Designing a minibinder against a bacterial arsenite methyltransferase

The binder covers a surface of arsenite methyltransferase where helices, loops and strands meet. Aromatic and aliphatic side chains form a patch there, bordered by lysines and arginines. The binder, a 91-residue miniprotein, lays its first two helices across it.

Target sequence: MRLELKEDSSVLEVGPGPGYFSIPIAKRLQTGRLVLADIQQEMLEYARKRIQKKRIENVDYYLCDGKKIDLQDESFDRIFMVTVIGEIENKQDYIREFYRLMKKDGIISISELAGDPDKLTISEVKDLFENSGFEFYKIYGNDKNYTINFVKK

Starting binder: KKKYTQEELEDIFEDLVDLVFDLAMENDSIDPLALYIYVMSFRPEVEAGSVTLKDIKDAFFYILREAAEDDEADKEAMDEILEEFFDEIEN

Modelled complex:
């Protein structure tokens, strides 16, 4: 719901963990694709096993080195991450990479949860993304648990 | 009373996770972030092998009702979905 997916969307999920959001999203991308990116090979392997067990075939896996995302410019309609943005050490570098990777009119979606020690406030995330060329679009939830969306114009 | 292996319990757990996140994708009254918090809090107990099928069942009835809005009709509908899931497993 919060991503405004289309069946043909190209989606990047950063830090998918065990893949709990990945599976329902991939099932709704009937002609699209999902790429899972993580710095932890063990997490990608765990998610891959779960996804393969569900016989989902439209998912690709990308192991990050923590510096760059070596994927094609303007290839994603949607980029999203849950509890991940606060963990990224070089936030500005990665947000610049997300901007490069996203198609025009694409949506990037950032979610944060209460209890995450690296949690950013809504204002902090808004400042980071708007200073990097993204335009605020929509917000869900509250200061405790939120999803904030930005658009690349 | 059927006993379940650790592998069977882990499979049931993962099927339930997939069920509730599918529901959250289709129903705006379910908070997907709240689901994530509750599921991730419970997961270590399943992985440690310290839970029974009843523990998983009780946990998911609690989790789904807590992630739903304050609408008792929605909560009752979610209980019915979970009851159908467990009926198929136990029969």
């Amino acid at each position: 719901m919060r991503l405004e997916l289309k069946e043909d969307s190209s989606v990047l999920e950063v830090g998918p963990g065990p893949g709990y959001f990945s599976i329902p999203i991939a099932k709704r991308l009937q002609t699209g694709r999902l790429v899972l990116a993580d710095i932890q090979q063990e997490m990608l392997e765990y998610a891959r096993k779960r996804i393969q067990k569900k016989r989902i075939e439209n998912v690709d896996y990308y192991l990050c080195d923590g510096k760059k995302i070596d994927l094609q410019d303007e290839s994603f309609d949607r980029i999203f991450m849950v509890t991940v943005i606060g963990e990224i050490e070089n936030k500005q570098d990665y947000i610049r990479e997300f901007y490069r990777l996203m198609k025009k009119d694409g949506i990037i979606s950032i979610s944060e949860l209460a209890g995450d020690p690296d949690k950013l406030t809504i204002s902090e995330v808004k400042d980071l993304f708007e200073n990097s060329g993204f335009e605020f679009y929509k917000i869900y939830g509250n200061d405790k648990n939120y999803t904030i969306n930005f658009v690349k114009k | 009373k059927k006993k379940y292996t650790q592998e069977e319990l882990e499979d049931i757990f993962e099927d339930l996770v997939d069920l509730v996140f599918d529901l959250a994708m289709e129903n705006d009254s379910i908070d997907p972030l709240a689901l994530y918090i509750y599921v991730m809090s419970f997961r270590p107990e399943v992985e440690a092998g310290s839970v029974t099928l009843k523990d998983i069942k009780d946990a998911f009835f609690y989790i789904l009702r807590e992630a739903a809005e304050d609408d008792e009709a929605d909560k009752e509908a979610m209980d019915e979905i979970l009851e159908e899931f467990f009926d198929e497993i136990e029969n």

At the start, acidic residues on binder helix 1 face the target's K27, R28, R50, K53 and K54. The binder's F21 and much of helix 2 rest on the patch around the target's Y20, F21 and L113. All structures and outcomes here are model predictions, with no experiment behind them. Each trial makes its changes to the binder that is the running best at that point.

Trial 1 makes E14->M and L33->V. The pair is expected to reduce affinity sharply. E14 had hydrogen-bonded to target Y46 and formed a salt bridge with R50, while L33 lay against the target's S111, L113, N145 and Y146. Methionine has no charge and valine has less reach, so either could be responsible. The variant has no reliable bound structure to settle the matter.

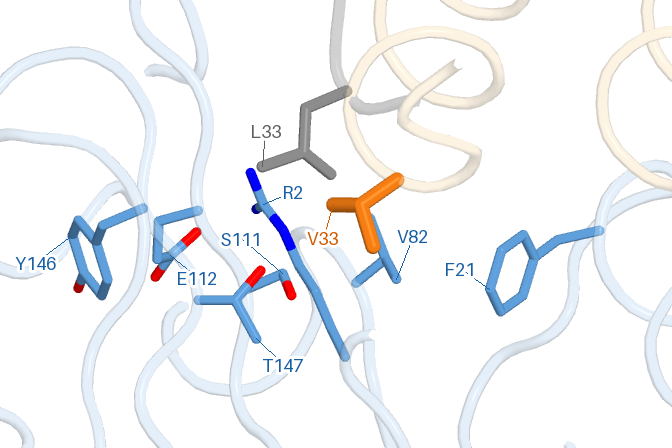
L33->V near the target's F21, V82, S111 and Y146, with the old side chain gray, the new one orange and target residues blue. The close-ups each come from a single predicted structure, whose polar contacts are dashed; the description keeps to bonds found in a majority of the models.

Trial 2 combines E26->D, D28->E and I37->K, and is expected to enhance affinity. D26 keeps the salt bridge to target R28, and E28 still rests against target M1. I37 had packed on target L113, whereas K37 only grazes L113 and A114. Lysine may suit a partly exposed position, but the contacts show no clear source for the gain. This design becomes the running best.

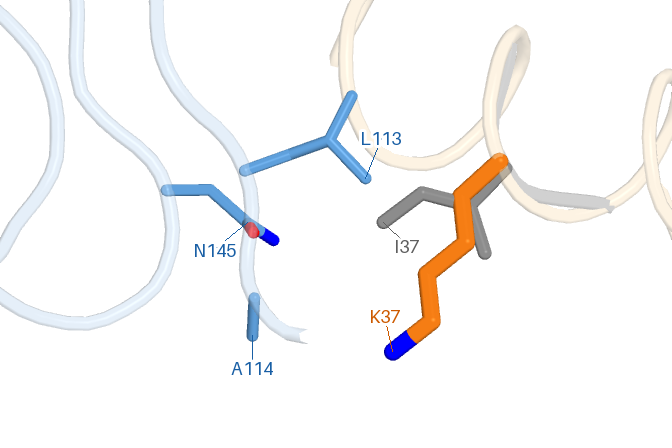
I37->K beside the target's L113, A114 and N145.

In trial 3, D15->E, D26->E and L33->F together are expected to reduce affinity. E15 still pairs with target K54. F33 trades the target's N145 and Y146 for R2, F21, V82 and L113, keeping S111. Meanwhile E26 hardly reaches target R28, and binder D22 loses its bonds to that arginine. The weaker hold on R28 may outweigh whatever the larger ring adds.

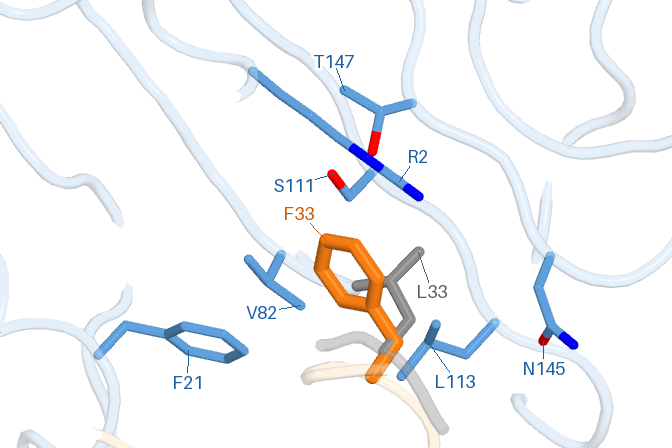
L33->F among the target's R2, F21, V82, S111 and L113.

Trial 4 tests D26->N with R43->G, and a reduction in affinity is expected. Neutral N26 gives up the salt bridge to target R28. R43 had packed on the target's P18 and Y46 and hydrogen-bonded to Y46; glycine offers only a backbone hydrogen bond to target Y20. Binder E47 picks up a bond to Y46, but E14 loses its own. Both changes remove contacts, and glycine also tends to loosen a helix.

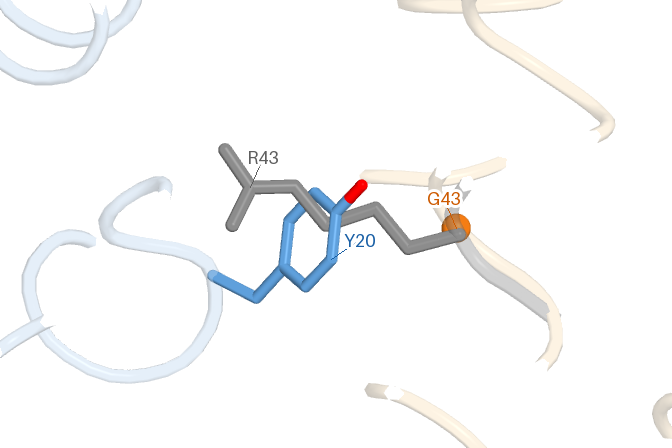
R43->G near target Y20, with the old binder laid onto the new pose.

Trial 5 introduces D18->K and D31->N. Affinity is expected to fall steeply. D18 had bridged the target's R50 and K54, and D31 had paired with target R2. No dependable pose emerges, but a lysine facing those positive charges is a plausible cause, perhaps compounded by neutralizing D31.

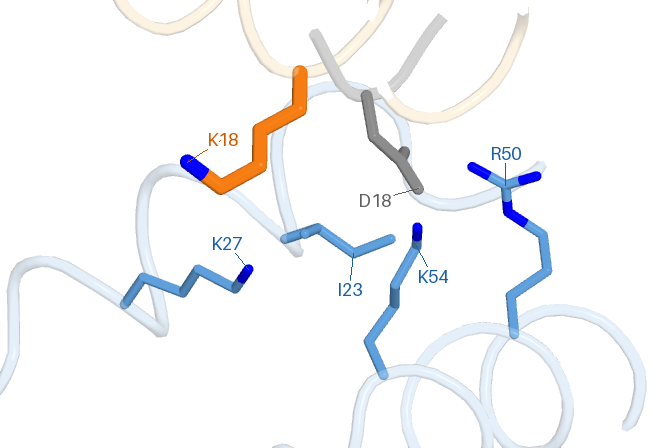
D18->K near the target's I23, K27, R50 and K54.

With E14->D and M25->L, trial 6 is expected to leave affinity about the same. D14 forms a salt bridge with target R50 in place of the hydrogen bond E14 made to Y46. L25 keeps methionine's contacts with the target's P24, I25 and R28 and adds M1. Preserving an acid at one site and hydrophobic bulk at the other appears tolerable, though opposing effects could cancel. The trial 2 design remains the running best.

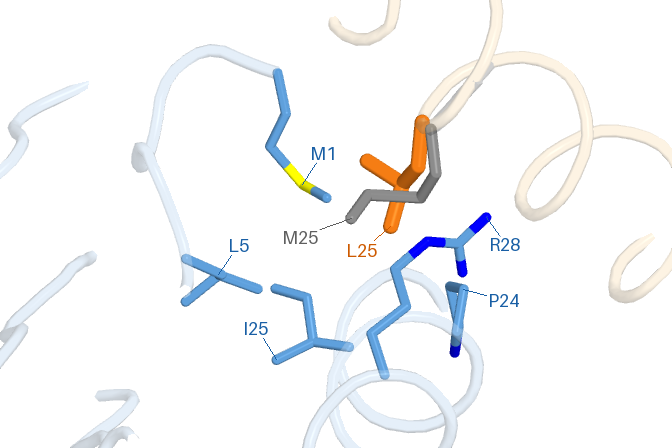
M25->L against the target's M1, P24, I25 and R28.

Trial 7 brings in D11->S, D22->S and M25->A, which are expected to reduce affinity. The serines give up salt bridges, to target K53 from position 11 and to the target's K27 and R28 from position 22. A25 merely brushes the surface around target P24 that methionine had covered. Charge pairing and packing decline together, so their shares of the loss cannot be separated.

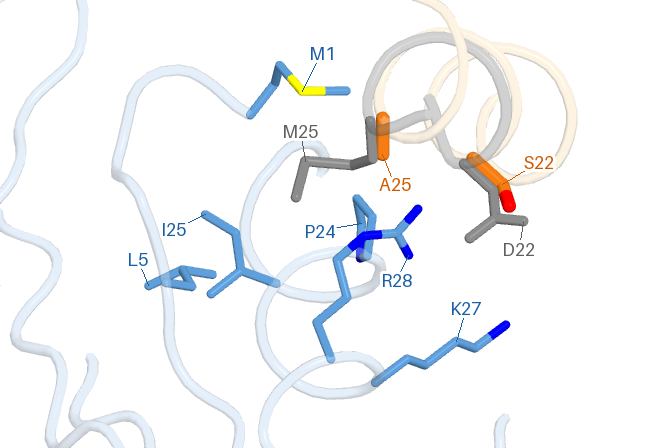
M25->A and D22->S near the target's P24, I25, K27 and R28.

Trial 8 pairs D22->E with M25->P. This combination is expected to reduce affinity. E22 keeps a salt bridge to target K27 but loses the bonds to R28. P25 still touches R28 while letting go of the target's P24 and I25, and binder D31 parts from target R2. Proline lacks a backbone hydrogen-bond donor and may distort the end of helix 1.

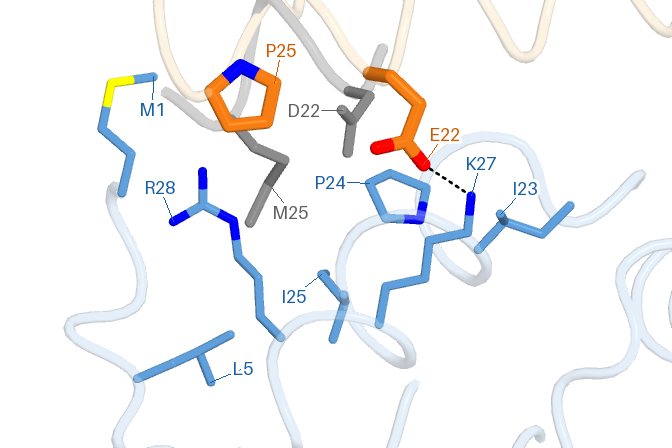
D22->E and M25->P facing the target's P24, I25, K27 and R28.

For trial 9, the changes are E14->R, D22->E and D26->Y, and they are expected to reduce affinity greatly. The model cannot place this binder with confidence. Arginine replaces an acid that lay against target R50, probably creating repulsion, and tyrosine cannot reproduce the salt bridge from D26 to target R28.

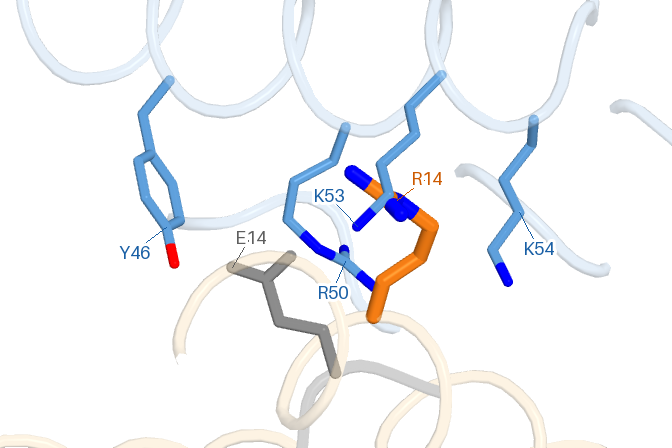
E14->R near the target's Y46, R50, K53 and K54, with the variant laid onto the earlier design's pose.

Trial 10 makes E14->K and D18->P, with a large reduction in affinity expected. Both original acids faced target R50, and D18 also paired with K54. The variant removes them, adds a positive charge and puts proline inside helix 1. Repulsion and a disturbed helix are both reasonable explanations, although there is no trustworthy complex to inspect.

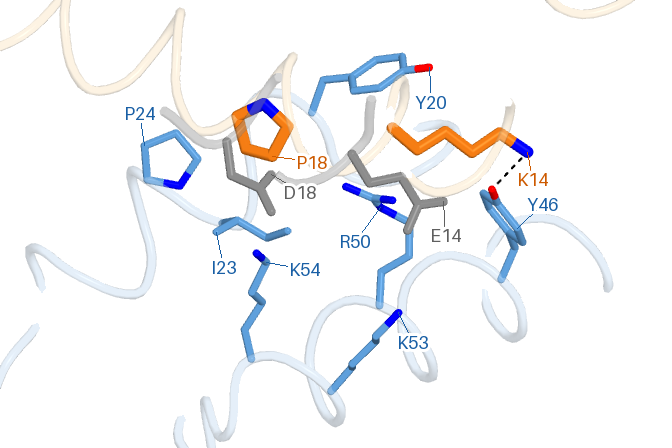
D18->P and E14->K near the target's Y20, Y46, R50 and K54.

F13->H, D18->R and L33->Y make up trial 11. They are expected to reduce affinity severely. F13 had only skimmed target Y20, so its main role may lie within the binder. R18 reverses the charge facing the target's R50 and K54, and tyrosine may crowd the site leucine occupied by target S111. With no convincing pose, the suspicion on position 18 rests on chemistry and on its resemblance to trial 5.

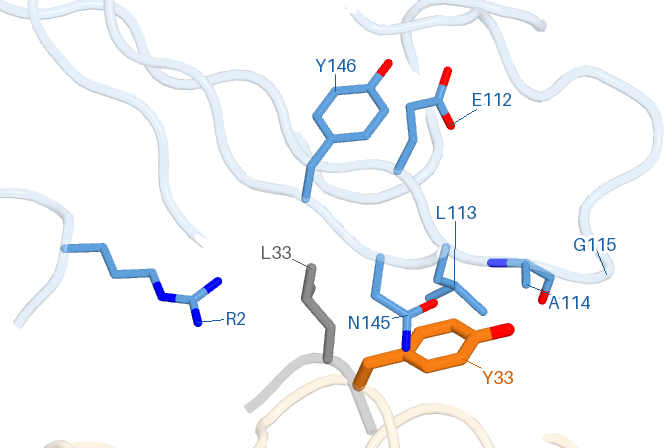
L33->Y near the target's R2, L113, N145 and Y146, with the variant laid onto the earlier design's pose.

Trial 12 applies P32->Q and E47->K, and an enhancement of affinity is expected. P32 had rested on target R2, while Q32 just touches target F21. E47 had no lasting contact, but K47 hydrogen-bonds to target Y46, and binder R43 shifts its packing from Y46 to Y20. This rearrangement around the tyrosines may explain the gain, though an effect of replacing proline cannot be excluded. Both changes enter the running best.

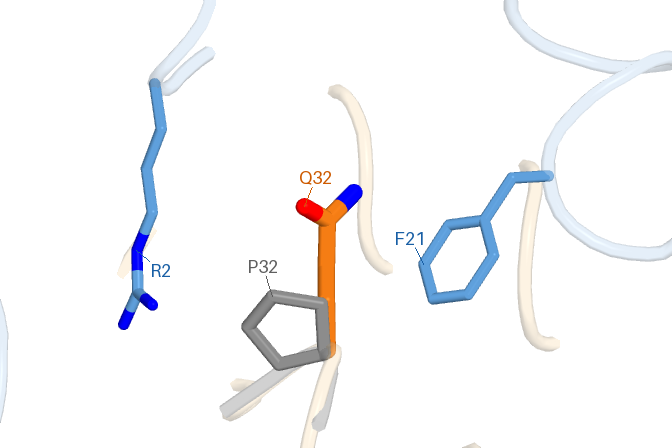
P32->Q beside the target's R2 and F21.

In trial 13, V17->A and E28->K are expected to enhance affinity. Alanine still packs on target Y20, as valine did. K28 drops the contact with target M1, and binder D11 loses its salt bridge to target K53, so neither contact appears essential. A smaller, helix-favoring residue at 17 may let the binder settle more closely around Y20, but the contacts do not establish this. The variant takes over as the running best.

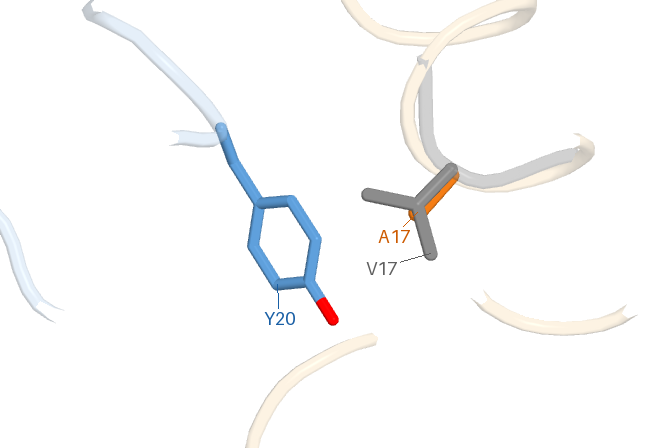
V17->A against target Y20.

Trial 14 tries Q32->I, R43->L and F85->Y. Here affinity is expected to drop substantially. I32 packs on target F21, and position 85, in helix 4, stays clear of the target. R43 had hydrogen-bonded to the target's Y20 and Y46 and packed on P18 and Y20; leucine makes no such bonds and scarcely touches. Binder E14 also loses its hold on Y20 and its packing on Y46. As in trial 4, removing the arginine seems to unsettle its neighbor, making it the likeliest cause.

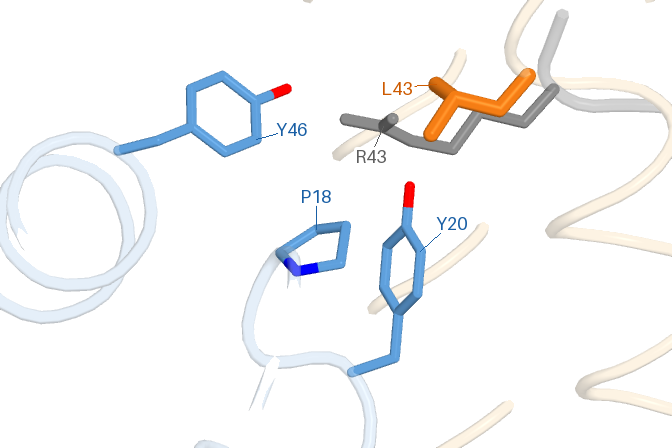
R43->L near the target's P18, Y20 and Y46.

Trial 15 combines D31->H, V39->F and K47->R, which are expected to reduce affinity markedly. D31 was by now only in light contact with target R2, V39 packed on target Y20, and K47 bonded to target Y46. Arginine could in principle still donate that bond, whereas phenylalanine may be too large beside Y20. This remains a guess, since the binding pose is uncertain.

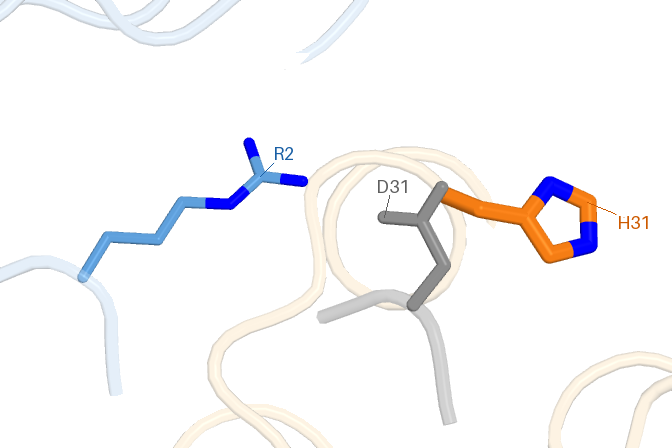
D31->H near target R2, with the variant laid onto the earlier design's pose.

Trial 16 makes A17->D and Y36->E. A major reduction in affinity is expected. A17 sat against target Y20, and Y36 spanned the target's Y20, F21, V82 and L113. No credible complex is predicted, probably because the changes remove a broad aromatic contact and put negative charges against a largely nonpolar surface.

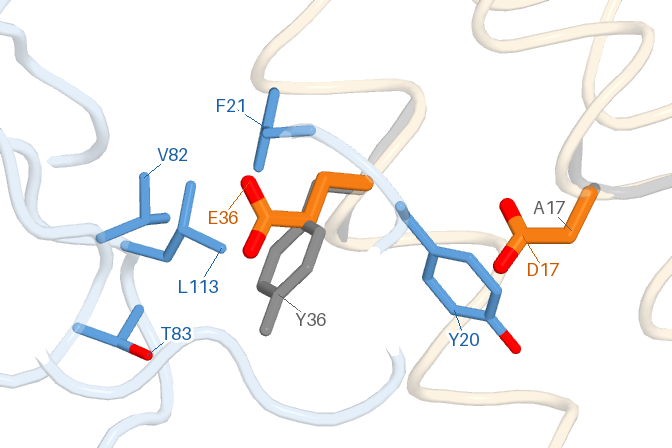
Y36->E and A17->D by the target's Y20, F21, V82 and L113, with the variant laid onto the earlier design's pose.

The best design overall comes from trial 13. Relative to the start it carries V17->A, E26->D, D28->K, P32->Q, I37->K and E47->K. It is expected to bind much more strongly, and its interface is predicted with confidence.

Final binder: KKKYTQEELEDIFEDLADLVFDLAMDNKSIDQLALYKYVMSFRPEVKAGSVTLKDIKDAFFYILREAAEDDEADKEAMDEILEEFFDEIEN

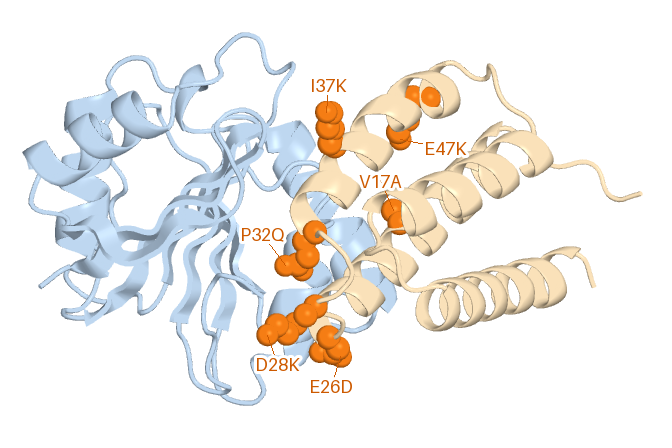
The whole final complex, with the target pale blue, the binder pale orange and side chains that differ from the start as orange spheres.

The predictions favor a binder that surrounds target Y20 and the adjoining patch with close-fitting nonpolar side chains. That means aromatics at binder positions 21 and 36, a small residue at 17, valine at 39 and methionine at 40. Leucine at 33 covers the target's S111, L113 and Y146, and methionine or leucine at 25 covers its P24 and I25. Every trial changed several residues, so these preferences are inferred from combinations.

Around that center, the predictions favor acids at binder positions 14, 15 and 18, toward the target's R50 and K54, and aspartates at 22 and 26, toward its R28. They also favor long hydrogen-bond donors, R43 and K47, reaching target Y46, with R43 also bonding to Y20. Binder positions 28, 32 and 37 accept polar residues and need little contact. The changes to avoid, on these predictions, are positive charges at 14 or 18, prolines in helix 1, loss of R43, acids in the nonpolar center, and probably larger rings at 33 or 39.